# Side-chain variants of a minibinder against a phage protein

The target is a phage protein, with the sequence: MKTLHGRCIRRWKLRFKDICDSKVSSYFRKRDLKGFCRESGVITADAMIEDMAFNNAKFDFDGEYHGWSPEFSKFFDENREKYITEAHLFLNEEATNDEIDDLIEEEISNWN

The starting design is a 69-residue minibinder: MDFDFDKFENYSPKEAAEKIVKELLEQAPDSIKPKIEKLKEKLIKFYKKMKKNSAIKVILYVLLQLEEL

In silico complex, binder last:
Amino acid sequence: MKTLHGRCIRRWKLRFKDICDSKVSSYFRKRDLKGFCRESGVITADAMIEDMAFNNAKFDFDGEYHGWSPEFSKFFDENREKYITEAHLFLNEEATNDEIDDLIEEEISNWN
Amino acid sequence: MDFDFDKFENYSPKEAAEKIVKELLEQAPDSIKPKIEKLKEKLIKFYKKMKKNSAIKVILYVLLQLEEL
Repeated sequence: MKTLHGRCIRRWKLRFKDICDSKVSSYFRKRDLKGFCRESGVITADAMIEDMAFNNAKFDFDGEYHGWSPEFSKFFDENREKYITEAHLFLNEEATNDEIDDLIEEEISNWN
Repeated sequence: MDFDFDKFENYSPKEAAEKIVKELLEQAPDSIKPKIEKLKEKLIKFYKKMKKNSAIKVILYVLLQLEEL
């Protein structure tokens, strides 16, 4: 069974596999690239969970509530663990590789 | 081209970027040197802009840019 965090790490590794083969040593791949992809994959997974938790909480609070109300912030803070846990469980089952890959490309695009 | 990017990993991001561009220019055919000079400009922006930079991230950025060539 693969968790969302493990899947995100794998997708980051796959993204750099071909461009690193032949251009860096196996030592770089097994140590430096692996470490970079682990950190990056955790960030990607955590962002997916946070975004879903926030949106689910917003929907429960006021349907199409927009923006930064103190009332919503208090509601989310009081219910944060619930929404995070539910989003994490859902994404473990339902996140697609295409969704993960799109987020990886968005992050890389921000390097420019 | 057989280019050992590993040797740059222990430099600062700036030093890694400068040394990579230098060695790419030494090995590149004249026809692609203008593209490498453009990469130099992108690298300067990259390591100045990113707060969590490392030479490893510079190396990965260079590899991505070279793939587009």

All structures are computed, and each outcome reflects a predicted interface score, not a measured affinity.

## Helix 4 and the target's aromatic surface

The first variant carries L60→F in binder helix 4, and predicted affinity falls sharply relative to the starting design, which remains the incumbent (the best design so far). L60 lies against target F16, F28, L33 and F36, whereas the F60 variant has no reliably modelled binding mode. Phenylalanine preserves the hydrophobic character, so the likely problem is fitting a larger, rigid ring among the target's own rings.

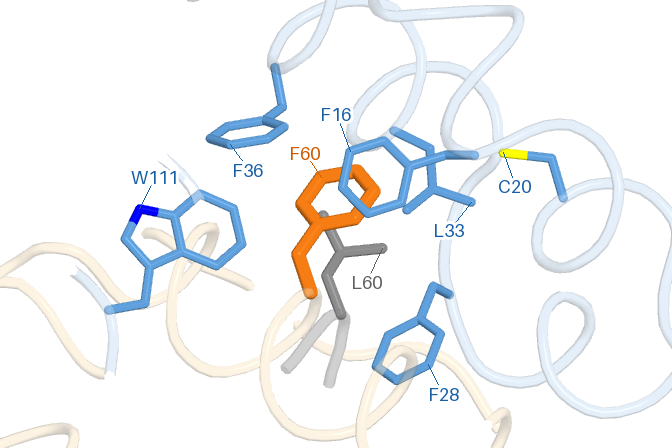
L60→F among target F16, F28, L33 and F36, with the old side chain in gray, the new one in orange and target residues in blue. In every panel, a dashed line is a polar contact in that particular model; a bond that most other predictions lack is treated as absent in the text.

I56→H, one turn earlier in the same helix, is also expected to hurt greatly. I56 rests on target F28 and D32, and with histidine the binder can no longer be placed with confidence. A flat, polar imidazole is probably a poor substitute for branched hydrocarbon beside the target's phenyl ring.

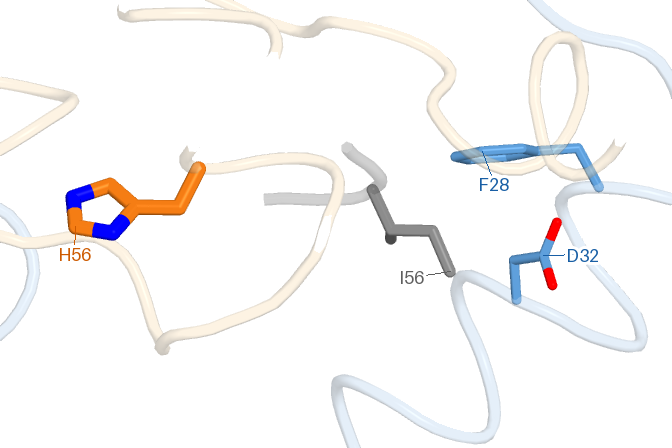
I56→H superimposed on the incumbent's pose, beside target F28 and D32.

Farther along helix 4, L64→Y is inferior by the score. The leucine meets a nonpolar patch formed by target F16, I19 and W111, while the tyrosine variant's position on the target is uncertain. The patch may lack both room for the ring and a partner for its hydroxyl group.

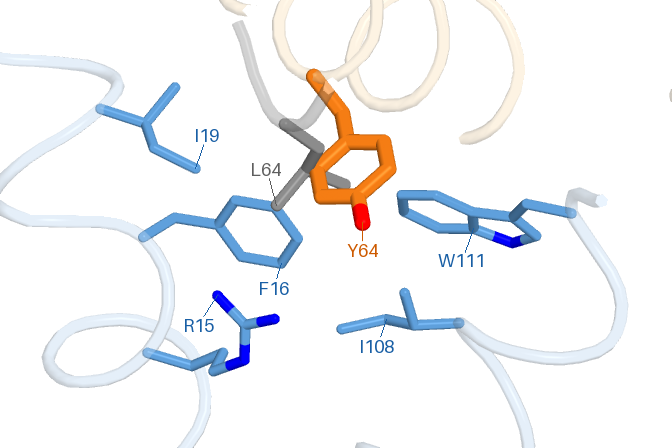
L64→Y with target R15, F16, I19, I108 and W111.

With K57→P in helix 4, predicted affinity increases, and this variant becomes the incumbent. K57 touches target F36 and W111. Proline keeps only the F36 contact, but binder K52 gains a salt bridge to target E39. Proline restricts the backbone and is often tolerated near the start of a helix, so it may help position the preceding loop, which carries K52.

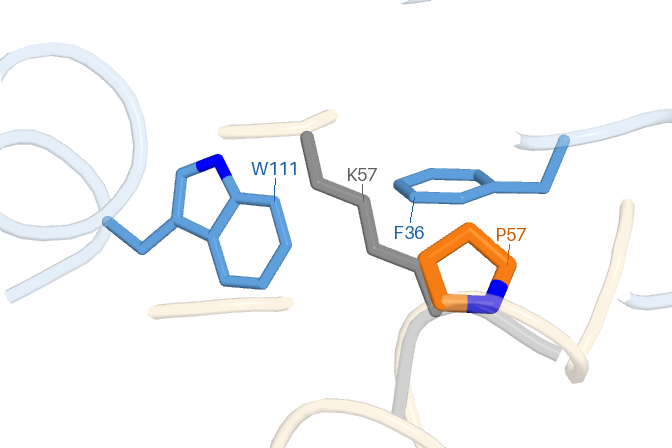
K57→P next to target F36 and W111.

Made on this new incumbent, I56→N in helix 4 causes a large decrease in predicted affinity. The isoleucine's packing against target F28 and D32 gives way to a complex too uncertain to interpret. Asparagine is close to isoleucine in size but, like histidine, is polar, which suggests that nonpolar surface matters here.

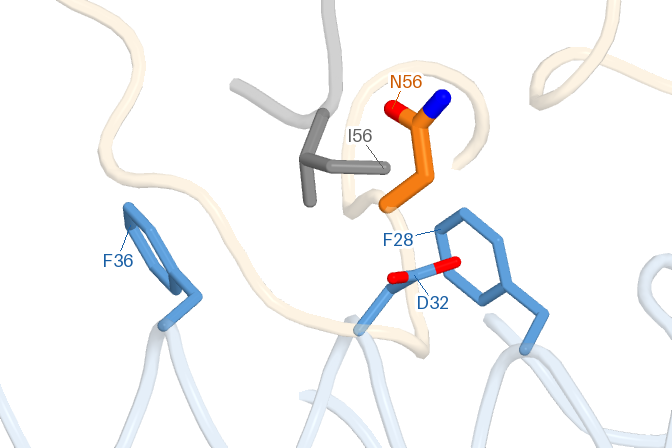
I56→N overlaid on the incumbent's pose, with target F28, D32 and F36.

The helix 4 change Q65→R is far inferior by the score. Q65 only grazes target N112, yet the arginine variant yields no dependable bound arrangement. Arginine adds length and positive charge, but the marginal original contact does not explain so large a loss.

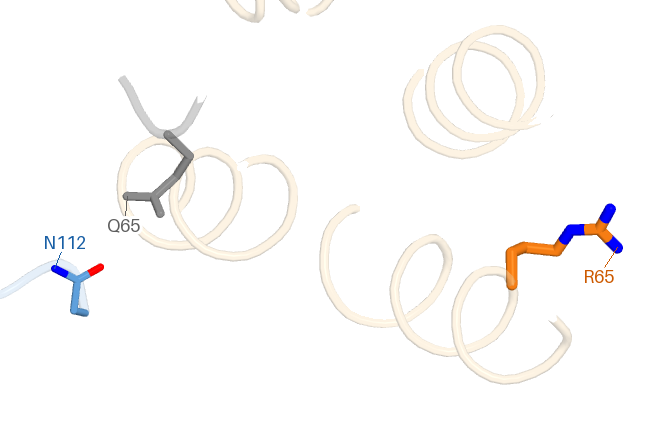
Q65→R near target N112, laid onto the incumbent's pose.

## Positions around target F28 and W111

In binder helix 1, E9→T is expected to help, and it is carried forward alongside P57. E9 puts a negative charge close to target D32, which is also negative. Threonine is neutral and makes contact with target F28. Relief of repulsion and the added packing are both plausible contributions, and this change does not separate them.

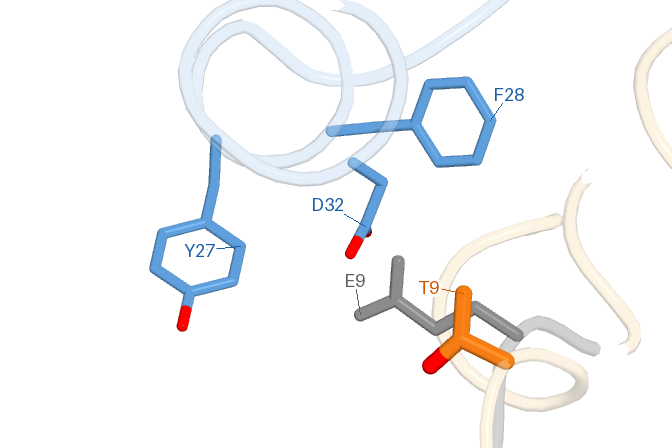
E9→T with target Y27, F28 and D32.

Predicted affinity drops steeply with L60→K in helix 4. Leucine is seated among target F16, F28, L33 and F36, and no trustworthy pose emerges once lysine replaces it. Burying a charged amine there would presumably be costly. Together with the phenylalanine variant, this suggests that the site selects for both shape and nonpolar character.

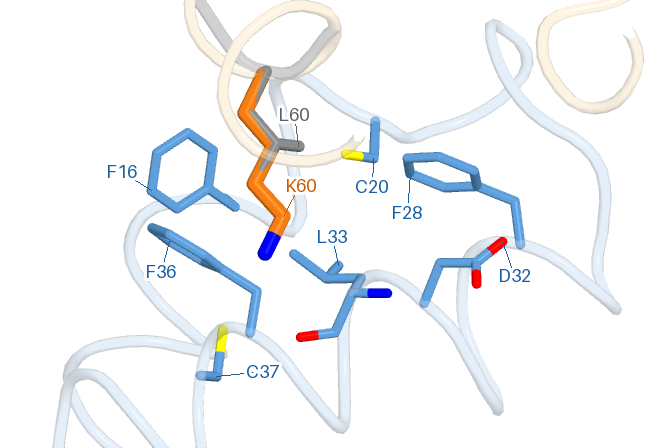
L60→K placed on the incumbent's pose, among target residues including F16, F28, L33 and F36.

Y61→W, also in helix 4, ranks far below the incumbent by the score. Tryptophan, like tyrosine, lies against target W111 and hydrogen-bonds to target N112. Nearby, however, binder K49 loses its hydrogen bond to the backbone of N112. The larger indole may disturb this polar arrangement even while keeping the same partners as tyrosine.

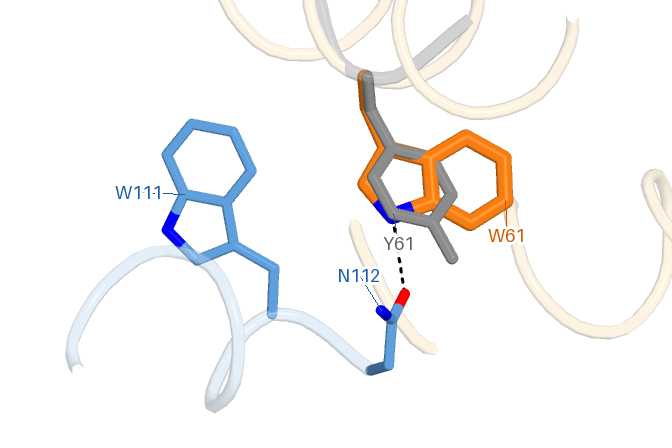
Y61→W beside target W111 and N112.

## Helices 1 and 4 along target residues 18 to 32

The helix 1 change D6→Y is expected to hurt severely. D6 sits against target S25 and forms a hydrogen bond with it, whereas tyrosine merely brushes target S25 and F28. Binder L64 also loses contact with target I19. A short hydrogen-bond acceptor appears to suit this target loop better than a bulky ring does.

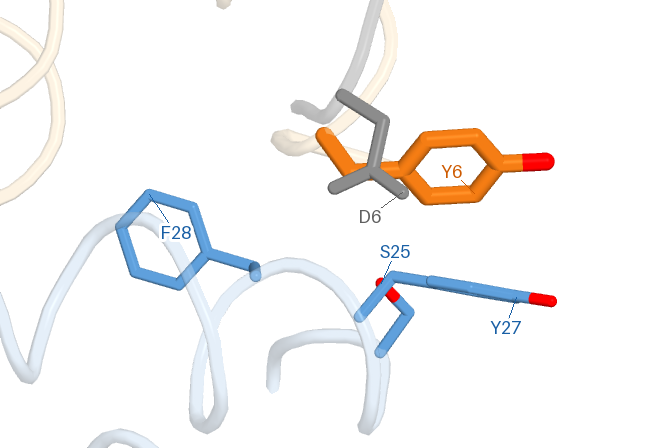
D6→Y with target S25, Y27 and F28.

In helix 4, L63→F greatly decreases predicted affinity. L63 contacts target I19 and K23, and phenylalanine retains these while also reaching target C20 and V24. Its binder neighbour L64, however, no longer meets I19. The ring may gain its wider reach at the expense of the helix's fit, so additional contacts need not mean a better interface.

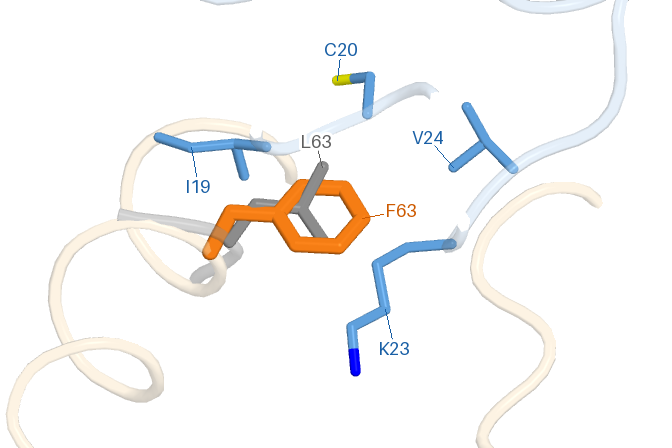
L63→F against target I19, C20, K23 and V24.

At the same position, L63→H is inferior to the incumbent by the score. Histidine keeps target I19, gives up target K23, and both touches and hydrogen-bonds to target D18. Binder F5 gains contact with I19, but binder L64 and E67 lose it, and binder L60 separates from target F28. The new hydrogen bond apparently does not repay the disrupted packing along helix 4.

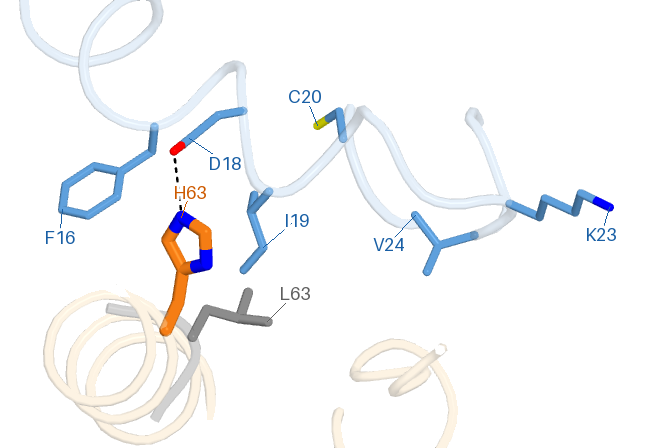
L63→H with target F16, D18, I19, C20, K23 and V24.

Back in helix 1, predicted affinity decreases with D6→T. Threonine lies against target V24, S25 and F28 but lacks the aspartate's hydrogen bond to S25. Tyrosine forfeits that bond too, which supports the inference that it is worth more here than broader surface contact.

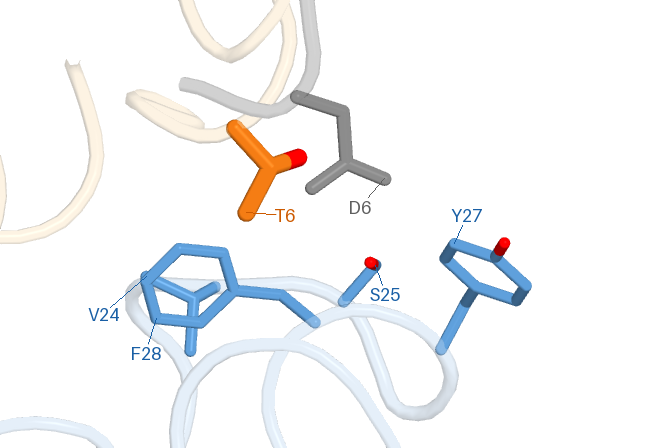
D6→T alongside target V24, S25, Y27 and F28.

I56→T in helix 4 is expected to hurt substantially. Isoleucine covers part of target F28 and D32, while the threonine variant has no well-defined placement. Threonine retains the β-branch but is shorter and carries a hydroxyl, so branching alone seems insufficient. The histidine, asparagine and threonine results all point to a need for a hydrophobic side chain.

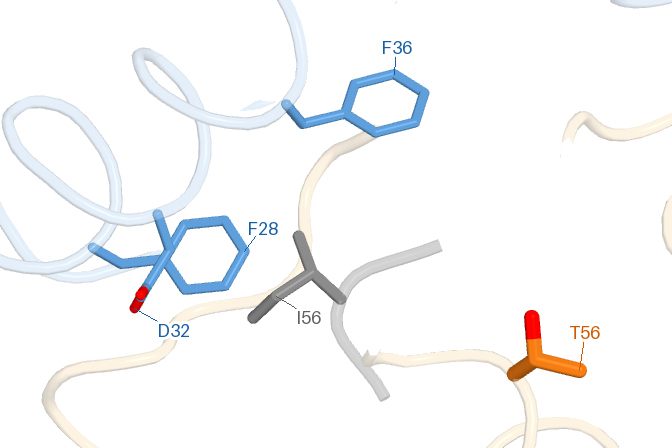
I56→T mapped onto the incumbent's pose, near target F28, D32 and F36.

The variant with F5→L in helix 1 has lower predicted affinity than the incumbent. Both side chains make only glancing contact with target K23 and V24, and binder D6 gains a contact with target F28. These contacts do not account for the decrease. A role for the phenyl ring in the binder's own packing is one untested possibility.

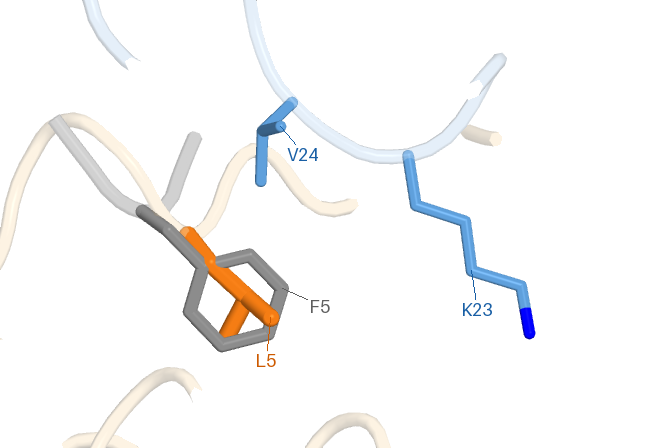
F5→L near target K23 and V24.

By the score, L63→K in helix 4 is far inferior. Lysine stays against target I19 but exchanges target K23 for C20. Although binder D2 gains a salt bridge to K23, binder L60 loses target F28, and binder K49 loses its hydrogen bond to the target N112 backbone. Every replacement tried for L63 costs contacts elsewhere, suggesting that leucine lets the surrounding interface seat properly.

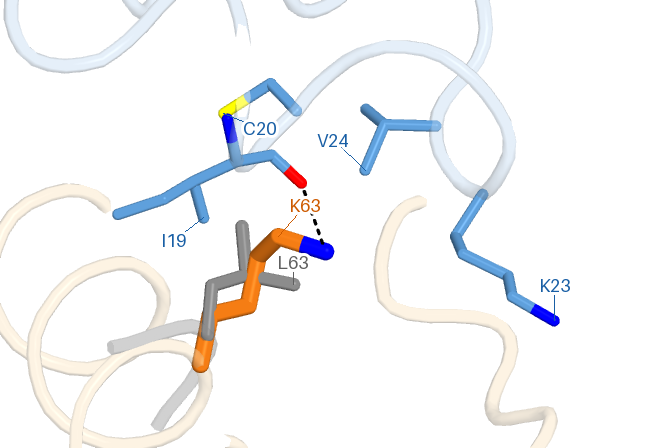
L63→K with target I19, C20, K23 and V24.

## The flanks near target N112 and K23

K49→S in binder helix 3 is expected to hurt. The lysine donates hydrogen bonds to the backbone of target N110 and N112, whereas serine makes no persistent contact with the target. Serine can also donate a hydrogen bond, but it is probably too short to span this gap.

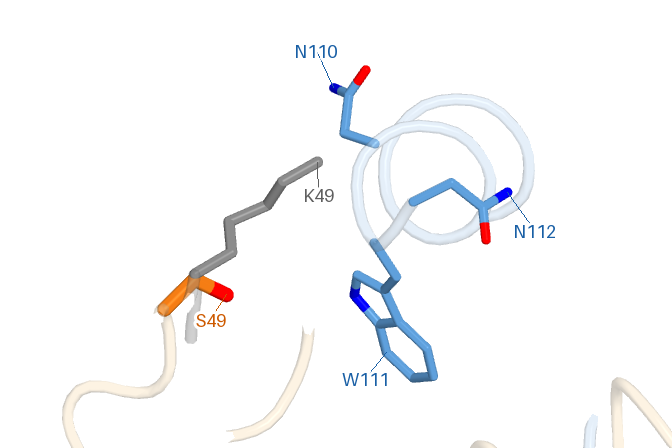
K49→S facing target N110, W111 and N112.

F3→I, in the loop at the binder's N terminus, increases predicted affinity and joins P57 and T9 in the incumbent. Either side chain only skims target K23, so the contacts leave the gain unexplained. An effect on how the loop sits against the rest of the binder is conceivable.

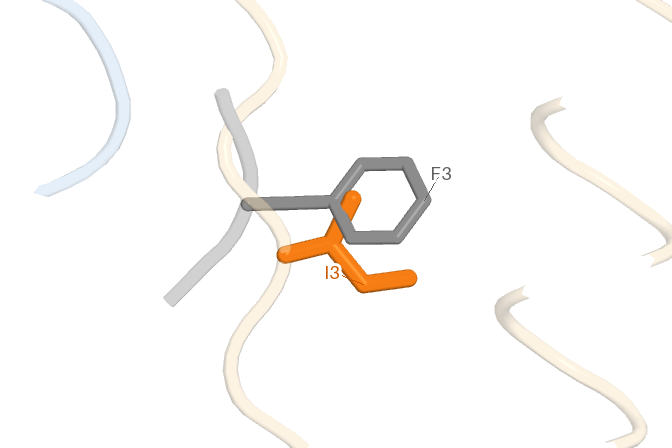
F3→I, with no target residue near enough to be drawn.

With Y61→K in helix 4, predicted affinity decreases against the updated incumbent. Lysine preserves the contact with target W111 and the hydrogen bond to target N112, and adds a hydrogen bond to the W111 backbone. Binder I56 also gains target F36. The contacts alone give no reason for the decrease, although a flexible, charged chain may cost more to immobilize and desolvate than tyrosine does.

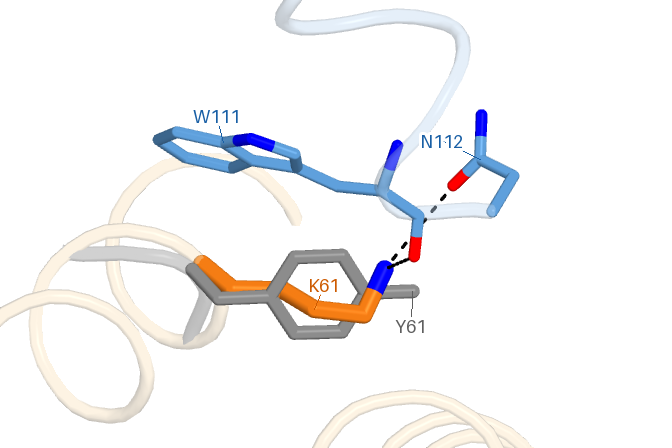
Y61→K next to target W111 and N112.

## The interface as a whole

The best design of the series combines F3→I, E9→T and K57→P. It is far superior to the starting design by the score, and its interface is predicted with confidence.

Its sequence is: MDIDFDKFTNYSPKEAAEKIVKELLEQAPDSIKPKIEKLKEKLIKFYKKMKKNSAIPVILYVLLQLEEL

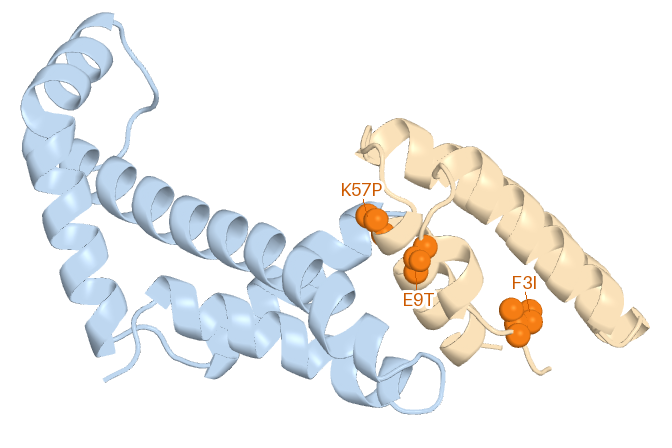
The final complex, with the target in pale blue, the binder in pale orange and the side chains that differ from the start as orange spheres.

The predictions favor a binder that lays a helix of medium-sized aliphatic side chains across the target's largely aromatic surface. Binder L60 is central, among target F16, F28, L33 and F36. Binder I56 and I59 cover target F28, although I59 is not varied here. Binder L63 meets target I19 and K23, and binder L64 meets target F16, I19 and W111. Larger aromatic rings are disfavored at binder positions 60, 63 and 64, as are the polar or charged replacements tried at 56, 60 and 63.

Around this core, the predictions favor polar groups of suitable reach. These are a short aspartate at binder position 6 to hydrogen-bond with target S25, and a long lysine at 49 for the backbone of target N110 and N112. At binder position 61, tyrosine suits target W111 and N112 better than tryptophan or lysine. Proline is preferred to lysine at binder position 57, where it is accompanied by the salt bridge from binder K52 to target E39. At binder position 9, a neutral threonine against target F28 is preferred to an acid near target D32.

Binder positions with little target contact also matter: I3 is favored over phenylalanine, F5 over leucine and Q65 over arginine, for reasons the contacts do not reveal. Overall, the predictions favor preserving the close aliphatic fit and its flanking hydrogen bonds, while avoiding neighbouring like charges and side chains that gain local contacts at the cost of those elsewhere.